The target, an Lrp/AsnC family transcriptional regulator from Alphaproteobacteria: MALVFVQFRCTPGQTYDVANAIWDREVVSELYSTSGDYDLIAKVYIPEDQDVGHYLSSRLFDIPGIQRTLTTMTFKAF

The starting binder, a nanobody: QVQLVESGGGVVQPGRSLRLSCAASGFTSGIIYMGWYRQAPGKQRELVASIYSESGTINYADSVKGRFTISRDNSKNTMYLQMNSLKPEDTAVYYCATRQFYGFNLYEYWGQGTQVTVSS

This is the structural model for those sequences.
């Protein structure tokens, strides 16, 4: 499994609806609210044989209320 | 501490009605989700009905549409499931679930469940 973090910027007033929709997709292991330019961060484990961009976009990015995403790849846990 | 208590389950004949209640207590911030799930013996737990608290969006499983109605009373922190025209296939343990952010983390909480049995 590869580990990535995905940040979501949401339409104002829709962050909790987006959080519920993300959680209901059953692909994230953890979901957090955040300050700054983004509203949510998710921890996602992706099967090693999957394309990361396609895996995320096909499962998460069609949710109404997502304005912007930022995906952070990881290489090594310490 | 967070608690969810289901009530209203029982044994009824086909075609009859039951009303389930889920009383929520111990939440320090607003609940963002309330839902009913069920699990029949030997089957996976499935969503029955839910409310997204921010928009009020309501979702139903296809198998219960037109027969079940979810509602809530925010003044009592209580969610209801009105189950009409009950069928033997509705026999299951029914669970309520809620979500909130506590600090920065999303938490999902579950009740202990209430048995619904529909049999002749």

The site combines a helical face of the target, from T15 to D24, with neighboring strand residues, chiefly L31, Y32 and S33. The binder's CDR1 and CDR2 loops meet the helix, while CDR3 spans both helix and strand. Residues are numbered sequentially along each chain, not by an antibody scheme. All structures and binding outcomes here are computed predictions rather than measurements.

Binder E54, in CDR2, lies against target Q14 and Y16 and hydrogen-bonds to the backbone of Y16 and D17, despite the like charge of D17 nearby. What does E54->R do?

Predicted affinity is far lower, and the variant has no reliable bound position, so E54 stays. Arginine might seem to suit target D17, but the glutamate probably accepts hydrogen bonds from backbone NH groups at the start of the helix, which an arginine side chain cannot do.

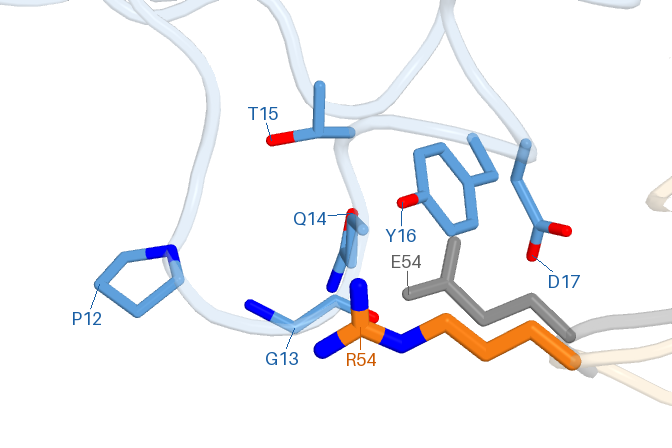
E54->R is overlaid on the earlier pose near target Q14, Y16 and D17, with the old side chain gray, the new one orange and target residues blue. Dashes in these pictures mark polar contacts in a single prediction; only those that persist from model to model count as bonds in the text.

Binder Y52, also in CDR2, rests on target D17 and N20 and hydrogen-bonds to D24. What happens when Y52->N accompanies E54->R?

The pair is predicted to weaken binding greatly, with no dependable placement on the target. Since E54->R has such an effect alone, this step says little about position 52. The starting design remains the best design so far.

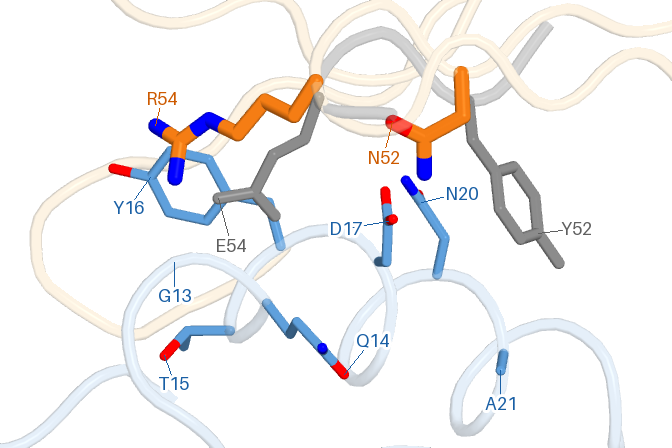
Y52->N and E54->R are overlaid on the earlier pose near target Y16, D17 and N20.

In CDR3, binder F104 makes a backbone-to-backbone hydrogen bond with target S33. How does F104->G fare?

It gives a better predicted binder and is carried forward. G104 keeps the backbone bond, while binder E108 gains a hydrogen bond to target W23 and binder S55 loses its backbone bond to target D17. The phenyl ring appears dispensable, and glycine's flexibility may let the loop settle more comfortably along the strand.

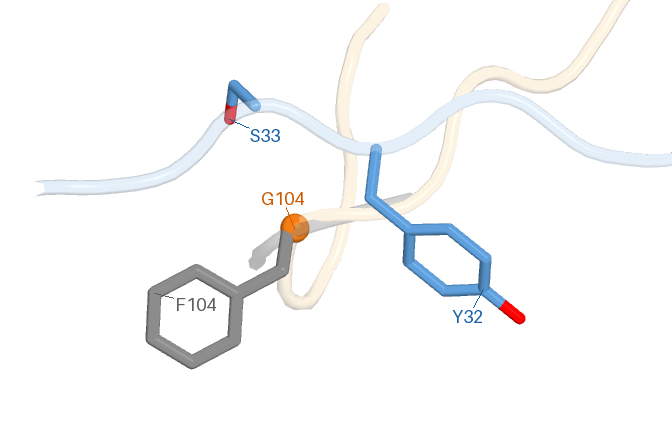
F104->G is shown beside target Y32 and S33.

With G104 in place, binder E54 touches target G13, Q14 and Y16 and hydrogen-bonds to the backbone of T15, Y16 and D17. What does E54->R do in this setting?

The predicted effect is strongly negative, and no convincing complex emerges. E54 is retained. The result supports the inference that capping the helix with a carboxylate matters more than avoiding the charge of target D17.

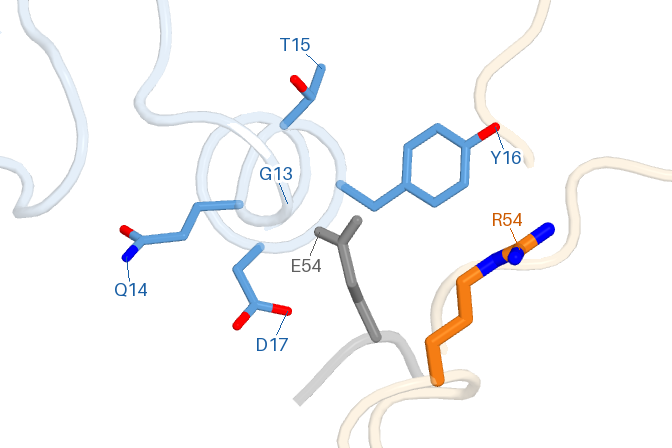
E54->R is overlaid on the earlier pose beside target G13 through D17.

Binder S53 sits in CDR2 without any lasting contact with the target. What follows from S53->I?

This mutation is predicted to strengthen binding greatly and joins the best design so far. I53 makes no lasting target contact either, but binder S55 regains its backbone hydrogen bond to target D17. The branched, nonpolar side chain may steady the loop, although direct contacts do not explain a gain this large.

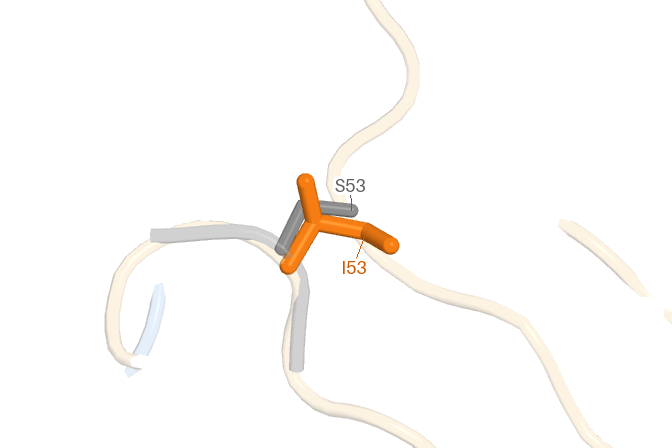
S53->I is shown with no target residue close enough to draw.

Binder Y52 now touches target D17, N20 and A21 and bonds to D24. In CDR3, binder L106 nestles against target W23 and L31 and shares a backbone hydrogen bond with L31. What comes of Y52->P with L106->P?

The variant is a far poorer predicted binder, cannot be placed with confidence and is set aside. Proline lacks a backbone NH and restricts loop shape, so it could disturb either contact region, but the two effects cannot be separated.

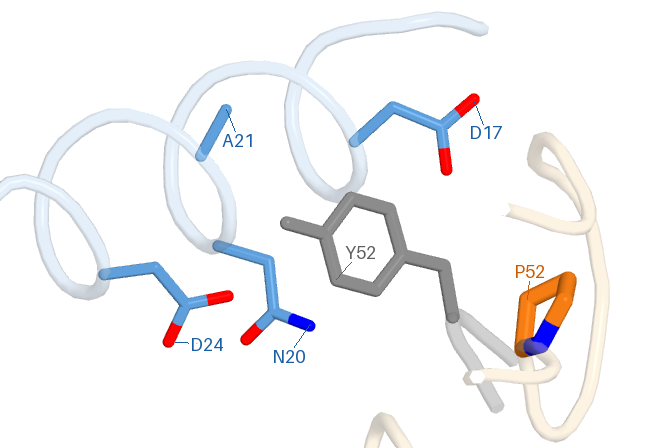
Y52->P is shown near target D17, N20, A21 and D24.

Binder T57, in CDR2, only grazes target D17. How does T57->H compare?

Predicted affinity is essentially unchanged, and T57 stays. H57 has no persistent target contact, which suggests that this position is too peripheral for either side chain to contribute much.

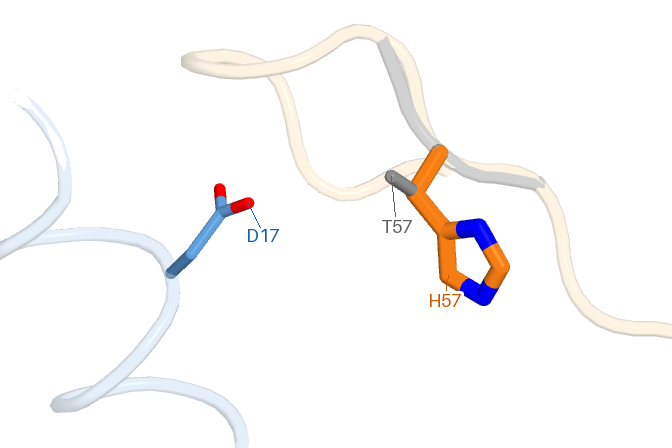
T57->H is shown near target D17.

Binder F101, in CDR3, fits between target Y16 and A19 on the helix and Y32 and S33 on the strand. What is the effect of F101->Y?

It is predicted to weaken binding, so F101 is kept. Tyrosine touches the same residues, and the contacts alone do not explain the loss. One plausible cost is that its hydroxyl gives up water without finding a hydrogen-bond partner on the target.

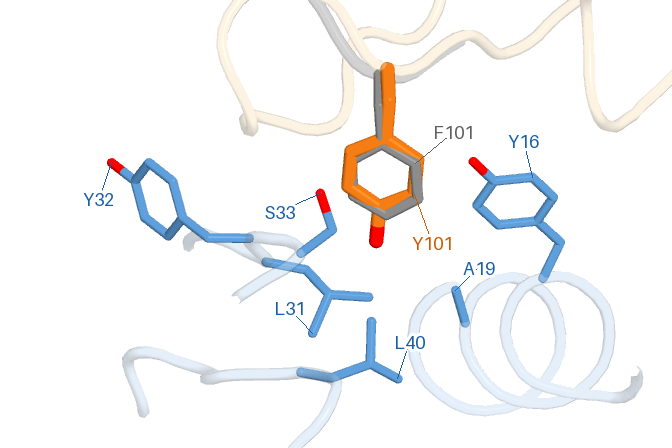
F101->Y is shown among target Y16, A19, Y32 and S33.

Binder E108, in CDR3, hydrogen-bonds to target W23. What does E108->R bring?

Predicted affinity is much lower, and the mutation is dropped. R108 lies against target W23 without the hydrogen bond, presumably because it cannot accept one from the indole NH. Binder Y52 gains packing with target D24, and binder G104 a backbone bond to target S33. However, binder E54 loses its contact with target Q14 and its bonds to the T15 and Y16 backbone, so a loosened helix cap may add to the cost.

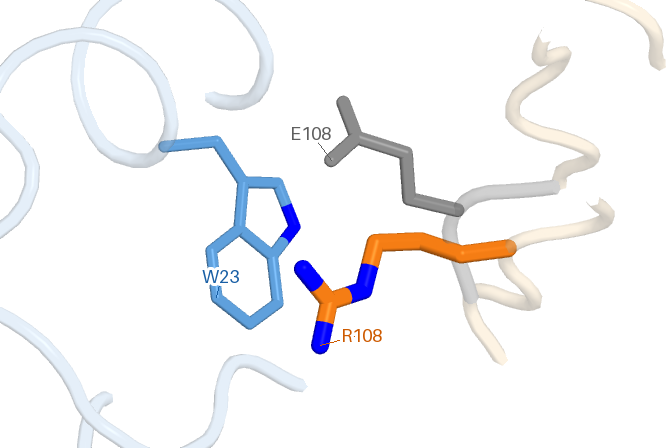
E108->R is shown beside target W23.

Binder M34, in CDR1, has no regular target contact, while binder N105, in CDR3, leans on target Y32. How do M34->L and N105->H perform together?

The predicted effect is positive, and both mutations enter the best design so far. L34 remains out of steady contact, and H105 still meets target Y32. Histidine may offer that tyrosine a broader surface, or leucine may improve the binder's internal packing, but neither can be credited alone.

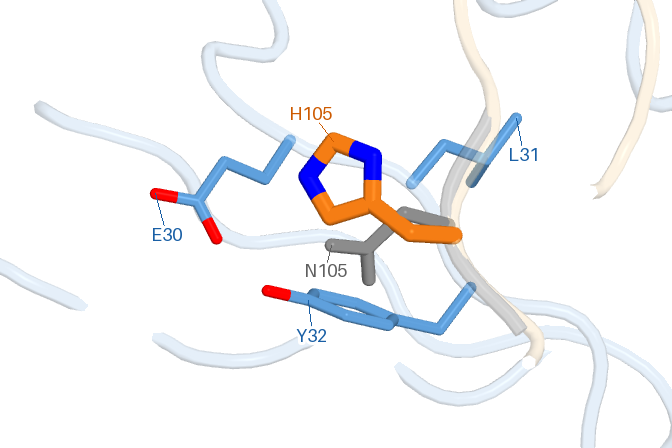
N105->H is shown near target E30, L31 and Y32.

Binder L106 contacts target W23 and L31, and binder E108 bonds to that same tryptophan. What happens with L106->W and E108->D?

Together they are predicted to weaken binding sharply, leaving no trustworthy bound arrangement, and neither is kept. Tryptophan may be too bulky, aspartate may be too short to reach target W23, or both.

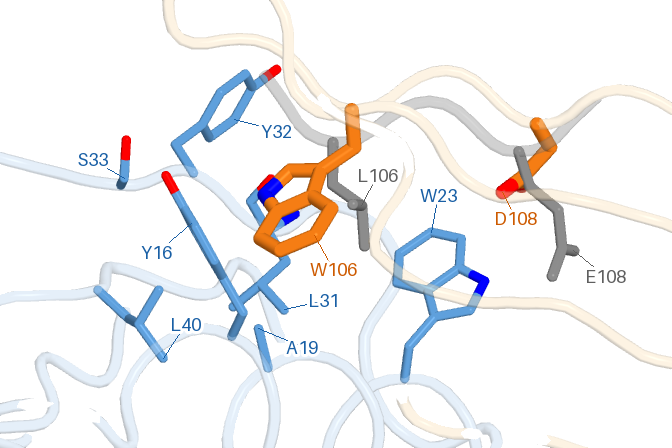
L106->W and E108->D are shown near target A19, W23 and L31.

What about L106->Y alone, replacing the binder leucine that touches target W23 and pairs with the backbone of target L31?

Predicted binding is about the same, so L106 stays. Y106 preserves those contacts, reaches target A19 and hydrogen-bonds to N20. Binder F101 also gains contact with target L40, while binder R99 loses its packing against target W23. The gains and losses may cancel, a reminder that added contacts need not raise predicted affinity.

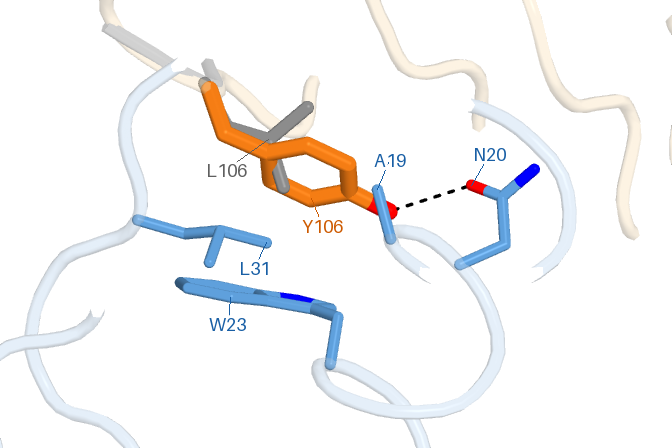
L106->Y is shown among target A19, N20, W23 and L31.

Binder Y52 spans the target helix from D17 to D24, and its CDR2 neighbor S55 bonds to target D17 through both backbone and side chain. What results from Y52->N with S55->R?

This is a much poorer predicted binder, and it is not carried forward. It docks differently: binder N52 touches target D62 and bonds to it and to the S58 backbone, while binder R55 bonds to that backbone near the like charge of target R59. Losing the original CDR2 contacts probably releases the helix, though each mutation's share is unknown.

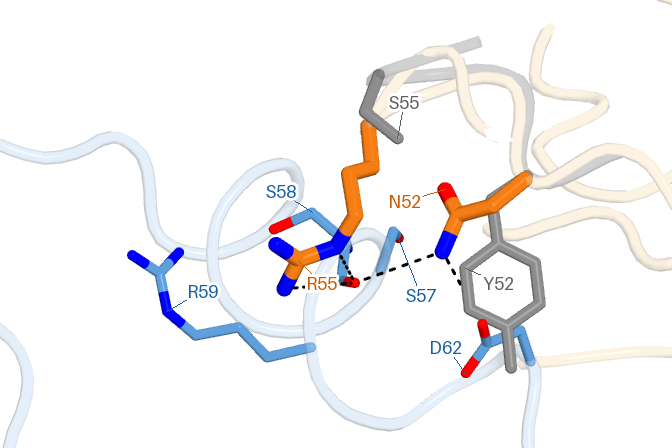
Y52->N and S55->R are shown near target S58, R59 and D62, with the old binder overlaid on the new pose.

Binder L106 sits against target W23 and L31, with the acidic target residue D24 nearby. How does L106->K turn out?

The predicted effect is strongly negative, with no well-defined position on the target, and L106 is retained. Leucine and tyrosine both offer W23 and L31 an uncharged, largely nonpolar surface. Lysine probably pays a high price for bringing a charge into that patch.

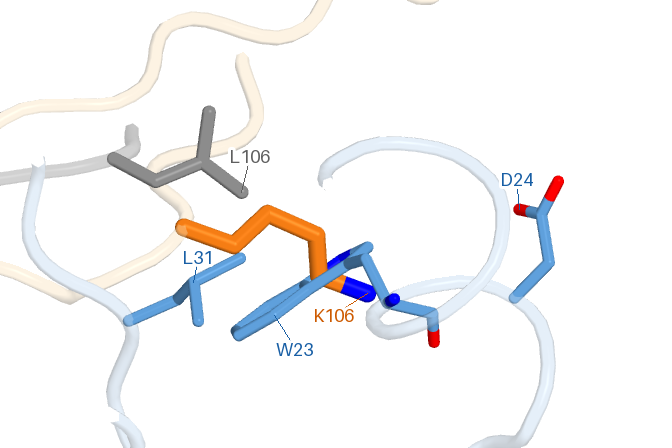
L106->K is overlaid on the earlier pose near target W23, D24 and L31.

Binder I32, in CDR1, touches target Y16 and N20 and bonds to N20 through its backbone. What if I32->T is combined with Y52->L, replacing the tyrosine that covers target D17, N20 and A21 and bonds to D24?

Predicted affinity falls steeply, so both earlier residues stay. T32 keeps the Y16 contact and the backbone bond, and trades packing on target N20 for a side-chain hydrogen bond. L52 still touches target D17 and N20 but loses A21 and D24. The loss of tyrosine's reach is a plausible cause, but the more polar residue at binder position 32 may also contribute.

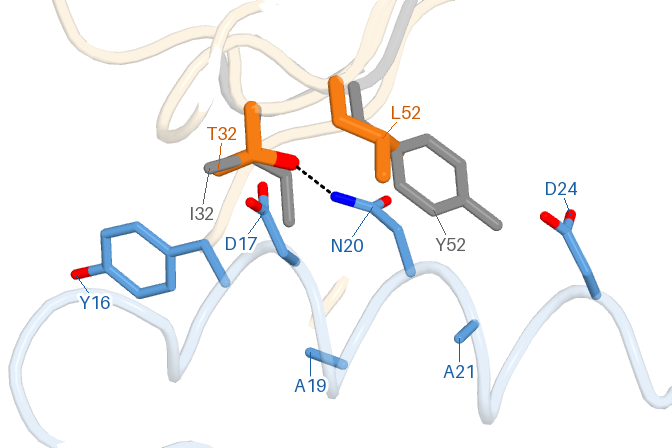
I32->T and Y52->L are shown near target Y16, D17, N20, A21 and D24.

Binder E108 meets the target through its hydrogen bond to W23. What does E108->Y do?

It gives a poorer predicted binder, so E108 remains. Y108 only brushes target W23. Binder H105 gains a hydrogen bond to target Y32, while binder Y52 loses contact with target A21. As with arginine, the bond to W23 disappears, suggesting that a well-placed acceptor matters more here than a large side chain.

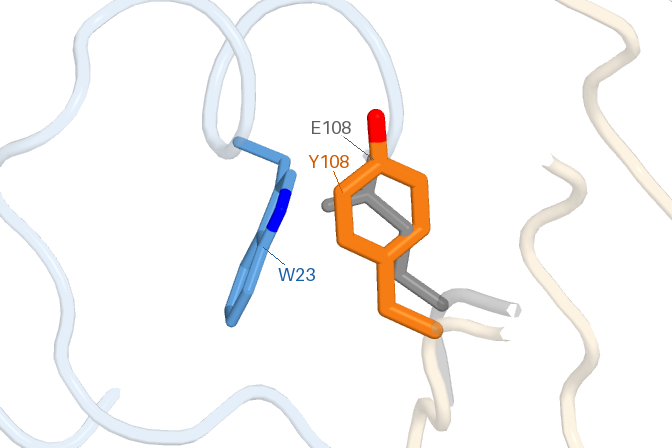
E108->Y is shown beside target W23.

The best design overall carries M34->L, S53->I, F104->G and N105->H. It is a far better predicted binder than the starting design, and its interface is modelled with confidence.

Its sequence: QVQLVESGGGVVQPGRSLRLSCAASGFTSGIIYLGWYRQAPGKQRELVASIYIESGTINYADSVKGRFTISRDNSKNTMYLQMNSLKPEDTAVYYCATRQFYGGHLYEYWGQGTQVTVSS

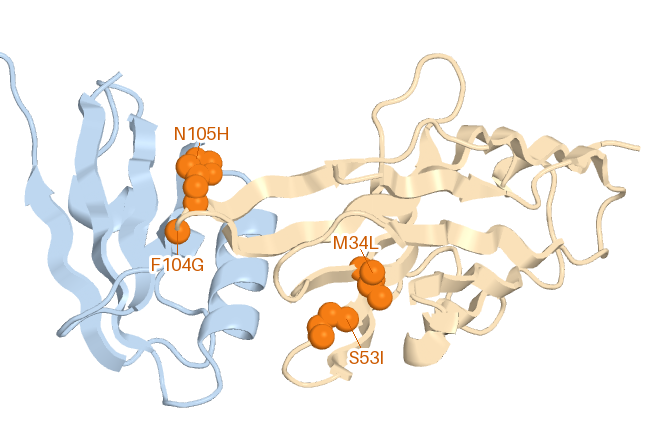
The whole final complex is shown with the target pale blue, the binder pale orange and the side chains that differ from the start as orange spheres.

Against this target, the predictions favor a binder that holds both the helix and the neighboring strand. In CDR2, that means glutamate at 54 to cap the helix, tyrosine at 52 to lie along it and reach target D24, and serine at 55 to bond with target D17, although positions 52 and 55 change only in combined steps. Isoleucine at 53 is strongly favored despite making no lasting target contact. Binder I32, Y33 and R99 gather around target N20, and R99 adds a salt bridge to target D24, but their separate contributions are untested.

In CDR3, the predictions favor phenylalanine at 101 between helix and strand, glycine at 104 pairing with the backbone of target S33, leucine or tyrosine at 106 against target W23 and L31, and glutamate at 108 to accept a hydrogen bond from W23. Histidine at 105, beside target Y32, is favored in combination with leucine at 34 in CDR1. The predictions argue against a positive charge at binder positions 54, 106 or 108, tyrosine at 101 or 108, and the pairing of prolines at 52 and 106.